# A nanobody against a DUF3293 domain-containing protein

The nanobody covered a patch of strands and neighbouring loops, with helices at its edges, on a DUF3293 domain-containing protein from an Opitutae bacterium. This surface mixed isoleucine, leucine and proline with polar and charged side chains.

Target sequence: MNPAYSETQFIRSFDTTAIPKHAFILTAYNPMDQKLPEKENQKRNKILEDLIKQAGALCLPIIGASKDLIHQEPSFLTDLNKAQAIELAEKFNQRAIFEIKEDSLAIICTDEKNSAIVLGSFQDRWITT

Starting nanobody: QVQLAESGGGLVQAGGSLRLSCAASGRTSSLVAMGWFRQAPGKERDFVAGIYLENGKKYYADSVKGRFTITRDNYKNTLYLQMDSLKPEDTAVYYCKGVLYVRYEYFLVDVWGQGTLVTVSS

Modelled complex:
């Protein structure tokens, strides 16, 4: 349970798109929370982006960032179903994903039980560019 | 391209105050966040305080909460750090950081100022 997940801020990189009522945020950056070279992370995210689009799902760029400005991870907001989102996160060795239901934000762990940690309002963590 | 220029460092007695400034110039519309970091001799650069520019949310390291205040003059593109109740352990080179969004490439880039020295004597 990396505490950085619970403090994540989301920097929007899309202008006017309405967010689905049920959505997920996933990334391929830094598998198992192990920092990789930026070029490798970009390649991993390109593959993830292509897989989301091939599934016919919404794929909107969004950046997850720590409050202390040290860490940022380019990510995707998508309307994949929960099972699909978890499957992709596991493919890219991610320990967690974010789930948005209406305005409720939660962390979904990619453990065997897919434990959830509710964080509160998604809008309170949204930063417009 | 964005350039950052810090000013306001100096020597101060413990318990005193200083105000640091960071002037941003260039394509400042690309900035999404700004912050202050510090590096004491022989240590790594540590986060002090930060602000997200669009919503004004501010964050502080635990060691400075209640003593330091980050503010921004949006008109002048200048970031300030008001440092009150200074302690000898606050002695460090203070760096301004800007975080830029690179449009169409969907990633963030850091820019740093040159640093300004703050010395707190006992």
């Amino acid at each position: 349970m990396n505490p950085a997940y619970s403090e994540t801020q989301f920097i929007r990189s899309f202008d006017t798109t309405a967010i689905p009522k049920h959505a997920f945020i996933l990334t391929a950056y830094n598998p198992m929370d192990q920092k990789l070279p930026e070029k490798e992370n970009q390649k991993r995210n390109k593959i993830l982006e292509d897989l989301i689009k091939q599934a016919g799902a919404l794929c909107l760029p969004i950046i997850g960032a720590s409050k202390d400005l040290i860490h940022q991870e380019p990510s995707f907001l998508t309307d994949l179903n929960k099972a699909q989102a978890i499957e992709l996160a596991e493919k890219f060795n991610q320990r967690a994903i974010f789930e948005i239901k209406e305005d409720s934000l939660a962390i979904i762990c990619t453990d065997e039980k897919n434990s959830a940690i509710v964080l509160g309002s998604f809008q309170d963590r949204w930063i417009t560019t | 391209q964005v350039q950052l220029a810090e000013s306001g460092g100096g020597l101060v007695q413990a318990g005193g105050s200083l105000r640091l400034s960071c002037a941003a110039s260039g394509r400042t519309s690309s900035l999404v966040a700004m912050g202050w970091f510090r590096q004491a001799p022989g240590k790594e650069r540590d986060f002090v305080a930060g602000i997200y520019l669009e919503n004004g949310k501010k964050y502080y390291a635990d060691s400075v909460k209640g003593r330091f205040t980050i503010t921004r003059d949006n008109y002048k593109n200048t970031l300030y750090l008001q440092m009150d109740s200074l302690k000898p352990e606050d002695t460090a080179v203070y760096y301004c950081k800007g975080v830029l969004y690179v449009r169409y490439e969907y990633f963030l880039v850091d820019v740093w100022g040159q640093g300004t020295l703050v010395t707190v004597s006992s």

All structures and binding outcomes here were computed, and none was measured. Numbering is sequential along each chain and follows no antibody scheme. Each mutant was made from, and compared with, the best design so far.

## CDR2 and CDR3 around target L69

The first mutant combined Y52S and N55D. Binder Y52 had rested against target Q9, L69 and I127 and hydrogen-bonded to the S66 backbone, while binder N55 grazed target W126 and I127. With these edits introduced, the predicted verdict for binding was impairment. No reliable pose emerged, but serine was probably too small to replace the ring.

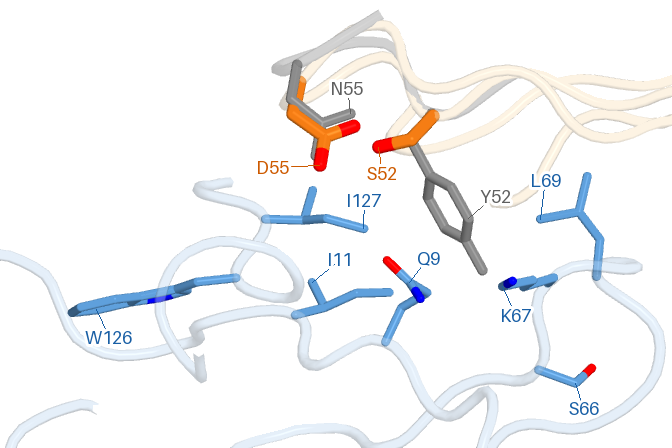
Y52S and N55D overlaid on the earlier pose near target Q9, L69 and I127, with old side chains gray, new ones orange and target residues blue. Each close-up shows one of several predicted models, with close polar atoms joined by dashes; the text goes by what most predictions agree on, which may be fewer bonds.

Y52K, E54S and Y101L replaced the same ring, a glutamate against target T128, and a tyrosine against target S13 and I63. Together they were a predicted setback for binding. The binder's placement was uncertain, and losing either ring could have contributed.

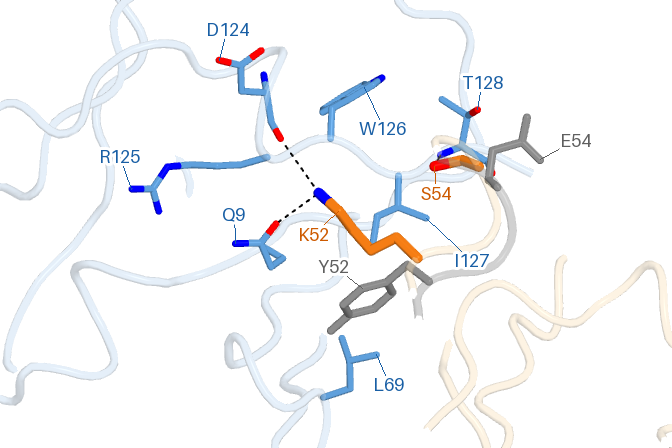
Y52K and E54S beside target Q9, L69, I127 and T128.

K97F, Y101I and D110L all fell in CDR3. Binder K97 had hydrogen-bonded to the target L69 backbone, Y101 had lain on target S13 and I63, and D110 had brushed target Q72. Our model estimated that the edits diminished binding. New contacts were unresolved, though one plausible cost was that phenylalanine cannot donate lysine's hydrogen bond.

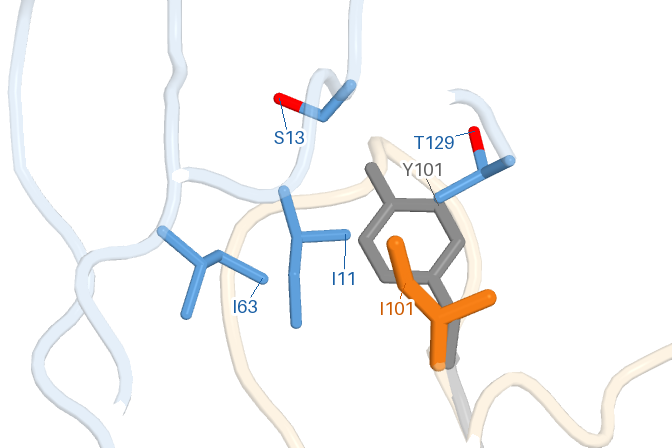
Y101I overlaid on the earlier pose near target I11, S13 and I63.

Y52L changed only the ring lying among target Q9, L69 and I127. Against the best design so far, still the starting one, this mutant lost on predicted affinity. It gave no dependable pose. Hydrophobicity alone seemed insufficient here, perhaps because leucine lacks an aromatic ring's reach and flat face.

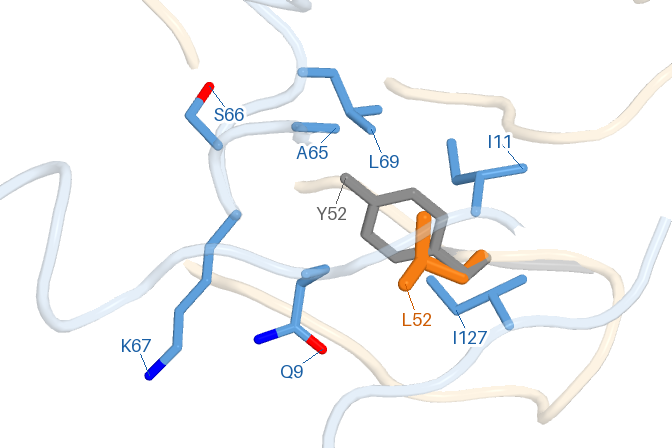
Y52L overlaid on the earlier pose among target Q9, S66, L69 and I127.

## The flanks near target D124, I63 and Q42

K57G and L108T replaced a lysine bonded to the target D124 backbone and a leucine against target I63 and Q72. The computed verdict for binding was improvement, and both edits were carried forward. Binder G57 made no lasting contact, while T108 kept the leucine's partners. Binder F37, Y52 and E54 gained packing on target L69, A65 and I127, respectively. The binder may have settled more closely, though neither edit could be credited alone.

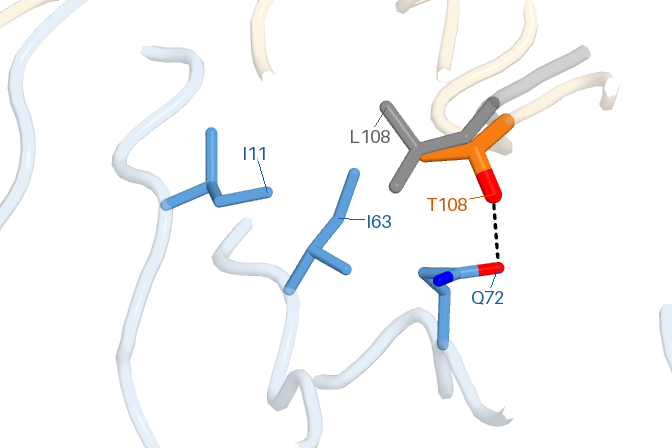
L108T beside target I11, I63 and Q72.

E54D and K97Y altered the glutamate against target I127 and T128 and the lysine bonded to the target L69 backbone. Introduced into this binder, they were a modelled setback for binding. No trustworthy pose resulted. Aspartate may have been too short, or a ring may again have been a poor substitute for the flexible lysine.

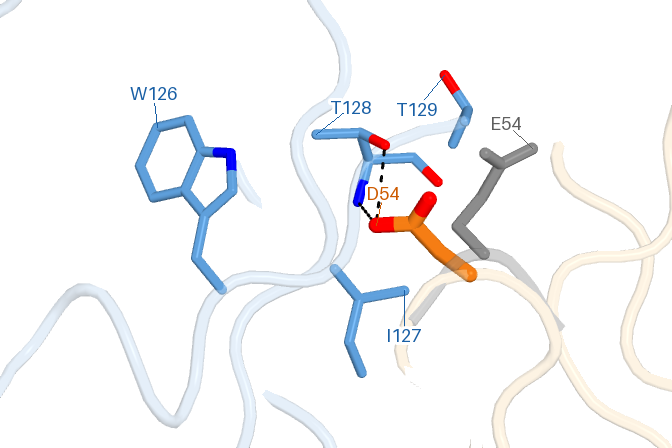
E54D near target W126, I127, T128 and T129.

F107T replaced a CDR3 phenylalanine that leaned on target Q42. Our model estimated that it boosted binding, and it was kept. The threonine only skimmed target E38, I63 and P74. Elsewhere, binder N55 gained a hydrogen bond to the target W126 backbone, and binder Y101 lost one to target S13. A small polar residue probably suited this polar helix edge better than a bulky ring.

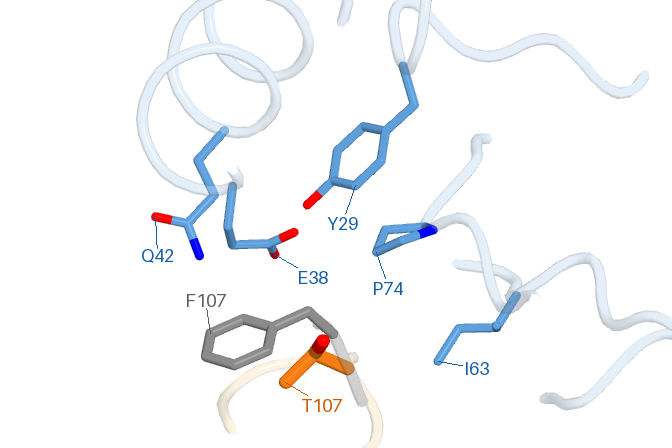
F107T among target E38, Q42, I63 and P74.

## The stretch from target A65 to Q72

Y52W enlarged the ring that touched target Q9, A65, L69 and I127 and bonded to the S66 backbone. Against the best design so far, it tied on predicted affinity and was not kept. Tryptophan added target I11 but gave up the S66 bond. Binder Y101 regained its bond to target S13, while binder F37 lost its packing on target L69 and binder N55 its bond to target W126. Gains and losses apparently cancelled.

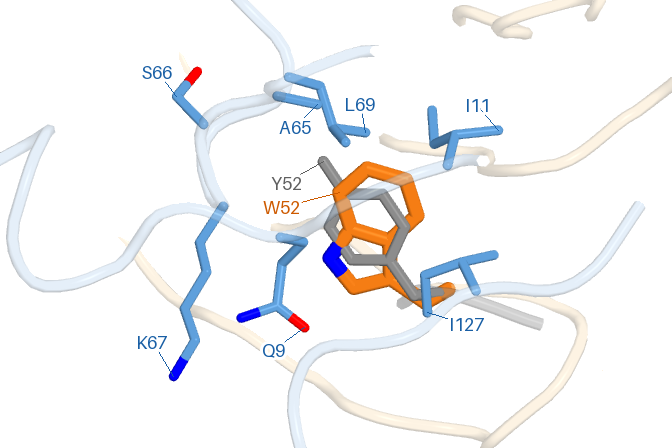
Y52W among target Q9, I11, A65, L69 and I127.

G50S, V99R and R103Y came together. Binder V99 had sat against target Q72, whereas G50 only grazed target L69 and R103 grazed target S13 and T129. The predicted verdict for binding was severe impairment. The pose was unresolved, but a long, charged arginine may not have fitted the valine's space.

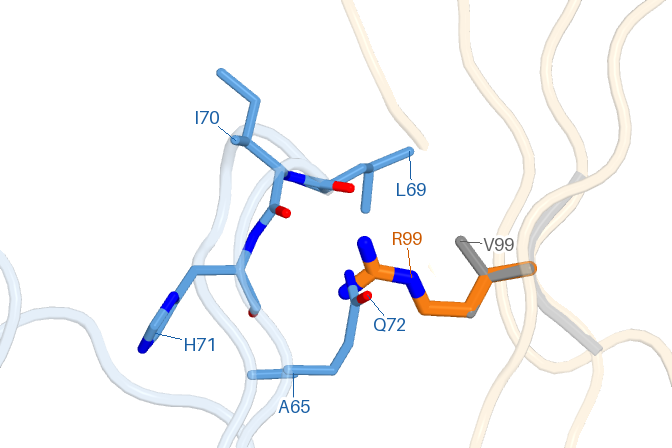
V99R overlaid on the earlier pose near target L69, H71 and Q72.

D110N removed the charge from a residue that lightly touched target Q72. It was a neutral change for predicted binding and was not adopted. Asparagine made the same faint contact, suggesting that this charge mattered little.

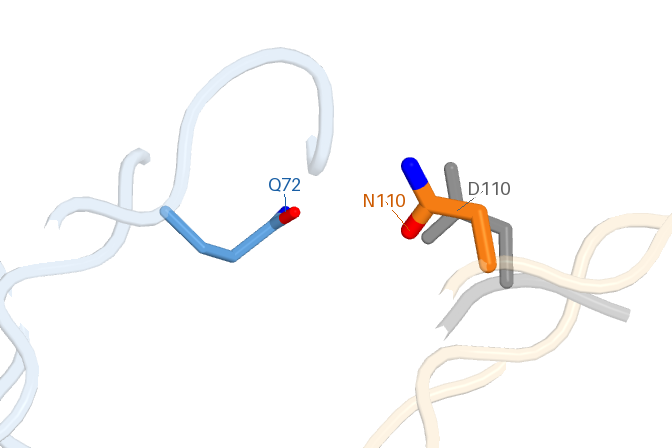
D110N beside target Q72.

A33P, Y59N and T107D spanned all three CDRs. Binder A33 had packed against target L69, Y59 had bonded to target Q9 and lain along K67, and T107 had skimmed target E38, I63 and P74. Our model estimated that the edits greatly diminished binding. Without a credible pose, the cause stayed open: proline might have distorted CDR1, or aspartate might have repelled target E38.

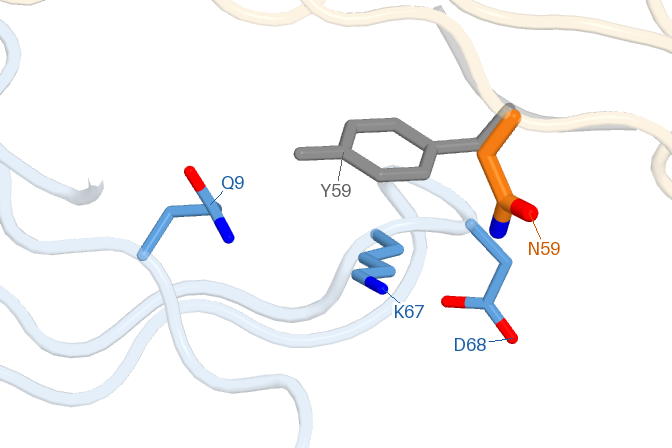
Y59N overlaid on the earlier pose near target Q9, K67 and D68.

V99T swapped a methyl for a hydroxyl in the side chain against target Q72. This mutant lost heavily to the best design so far on predicted affinity, and could not be placed reliably. Since threonine and valine are nearly the same shape, the position probably needed to be nonpolar, perhaps because a buried hydroxyl found no partner.

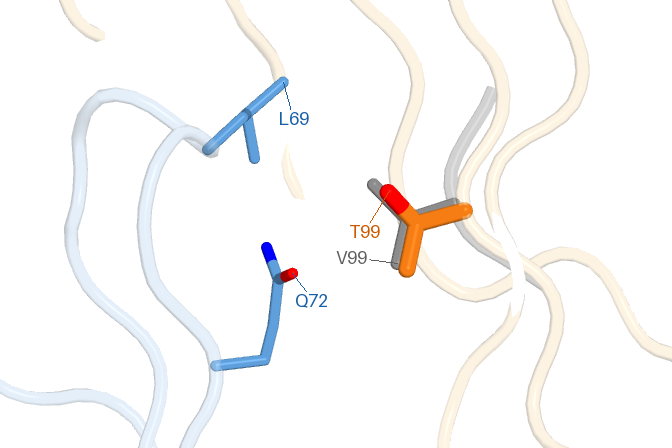
V99T beside target L69 and Q72.

## The strands bearing target P61 and I11

Y59E, Y104D and Y106F replaced three tyrosines. Binder Y59 had contacted target Q9 and K67, Y104 had no stable partner, and Y106 had rested on target P61. With all three introduced, the computed verdict for binding was improvement, and they were kept. Binder E59 lost the bond to target Q9 but stayed against K67, a plausible charge match. Binder D104 remained free, while F106 spread across target P61, I62 and I63. Dropping the hydroxyl may have suited that nonpolar patch, though no edit was isolated.

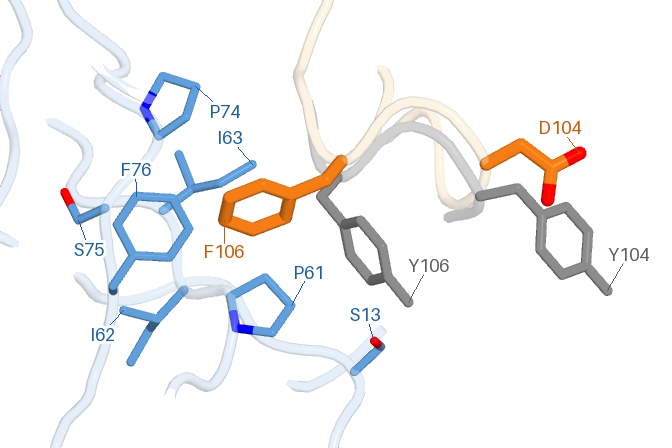
Y106F and Y104D with target S13, P61, I62 and I63.

Y52S and F106E removed two rings, one against target Q9, L69 and I127 and bonded to S66, the other on target P61, I62 and I63. They were a major setback for predicted binding. No pose was dependable, but both edits probably stripped cover from hydrophobic target surface.

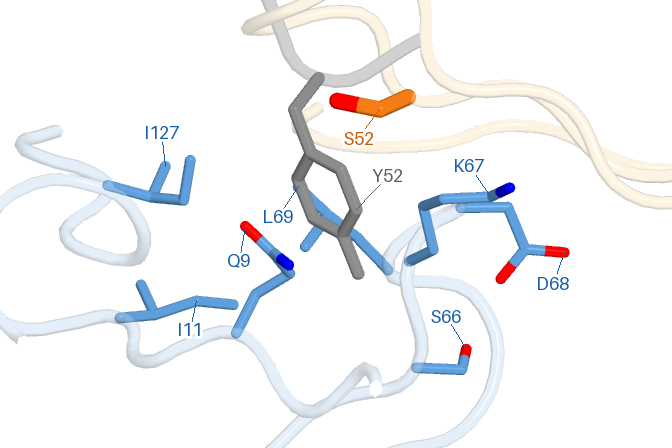
Y52S among target Q9, S66, L69 and I127.

V32N changed the CDR1 valine that sat on target I11. Our model estimated that it sharply diminished binding. The new contacts were uncertain, but a polar amide was presumably a poor partner for isoleucine, which offers no side-chain hydrogen bonds to replace those with water.

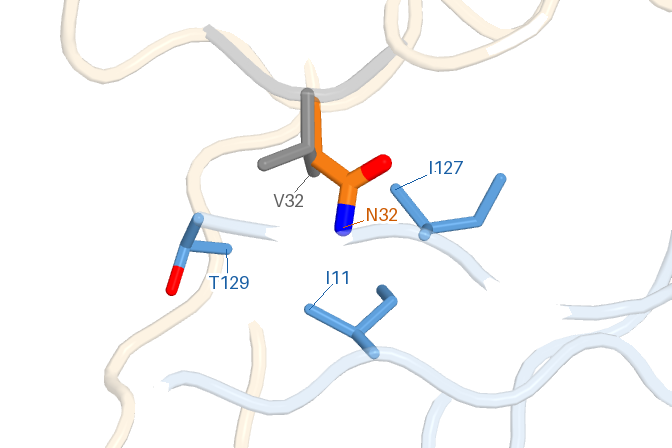
V32N overlaid on the earlier pose near target I11, I127 and T129.

F106H and T108L altered the ring on target P61, I62 and I63 and the threonine against target Q72. The mutant fell far behind the best design so far on predicted affinity, with no reliable pose. Leucine had been accommodated in the starting design, so the more polar histidine was the likelier cause, though the two were not separated.

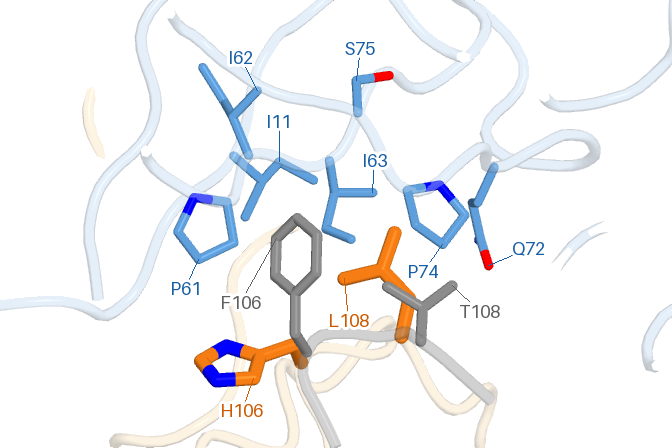
F106H and T108L near target P61, I62, I63 and Q72.

## CDR2 between target Q9 and I127

G57K restored lysine at a position with no lasting contact, and D110N again changed the residue brushing target Q72. The predicted verdict for binding was improvement, and both were carried forward. Binder K57 hydrogen-bonded to target Q9 and the D124 backbone, while N110 stayed marginal. Binder E54 gained a salt bridge to target R12 and packing on T129, but lost its bond to the T128 backbone. Binder Y52 lost its bond to target S66 and picked up target I11, which binder Y101 released. Because D110N alone had been neutral, lysine probably drove the gain, which also cast doubt on whether K57G had helped earlier.

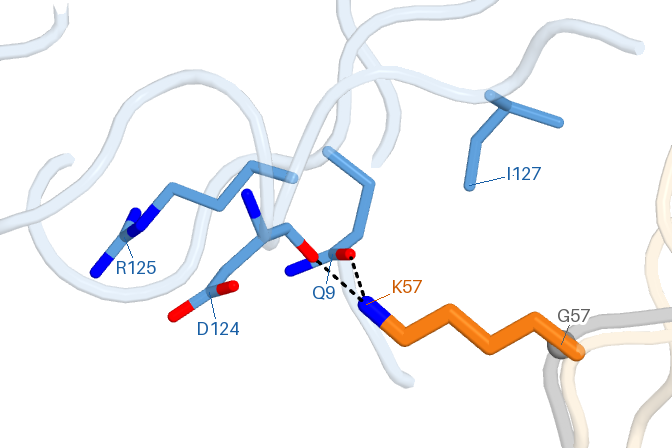
G57K near target Q9 and D124, with the old binder overlaid on the new pose.

Y52W, V102D and V109S changed the ring against target Q9, I11, L69 and I127, plus two valines without steady partners. Introduced into this binder, they were an improvement for predicted binding and were kept. Binder W52 held those contacts and added target A65 and S66, while D102 and S109 made no steady contact. This time tyrosine had no S66 hydrogen bond to forfeit, which may explain the contrast with the earlier tie. The two polar edits could also have helped indirectly.

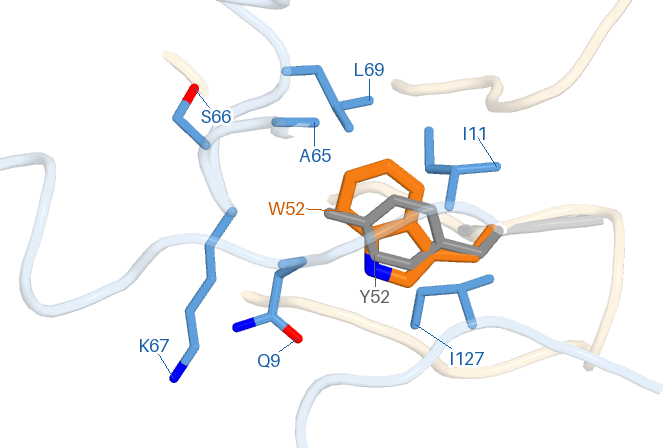
Y52W among target Q9, I11, A65, S66, L69 and I127.

## The whole interface

That last mutant was the best design overall, with a confidently modelled interface and far better predicted binding than the start. It carried Y52W, Y59E, V102D, Y104D, Y106F, F107T, L108T, V109S and D110N.

Final nanobody: QVQLAESGGGLVQAGGSLRLSCAASGRTSSLVAMGWFRQAPGKERDFVAGIWLENGKKEYADSVKGRFTITRDNYKNTLYLQMDSLKPEDTAVYYCKGVLYDRDEFTTSNVWGQGTLVTVSS

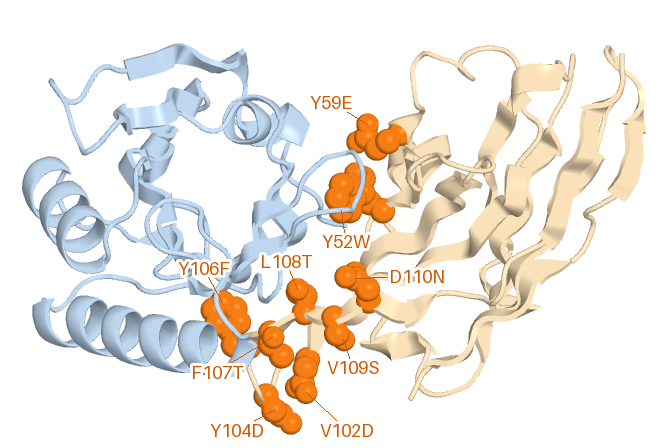
The final complex, with the target pale blue, the binder pale orange and side chains that differ from the start as orange spheres.

The predictions favored two aromatic anchors on the binder: tryptophan or tyrosine at 52, among target Q9, I11, L69 and I127, and phenylalanine at 106, which finally lay on target P61, P74, S75 and F76. They also favored small nonpolar side chains, with binder V32 on target I11 and binder V99 on target Q72.

Around these, the favored design used polar partners. Binder E54 paired with target R12, K57 with target Q9 and D124, E59 with target K67, and K97 with the target L69 backbone. Binder T107 hydrogen-bonded to target E38, and T108 lay against target I63 and Q72. Of these polar choices, only T107 was tested alone.

The clearest things to avoid, by these predictions, were polar replacements at binder 32 or 99 and a nonaromatic residue at 52. Combined edits also argued, less firmly, against a ring at 97, an aliphatic replacement for Y101, and a polar or charged residue at 106.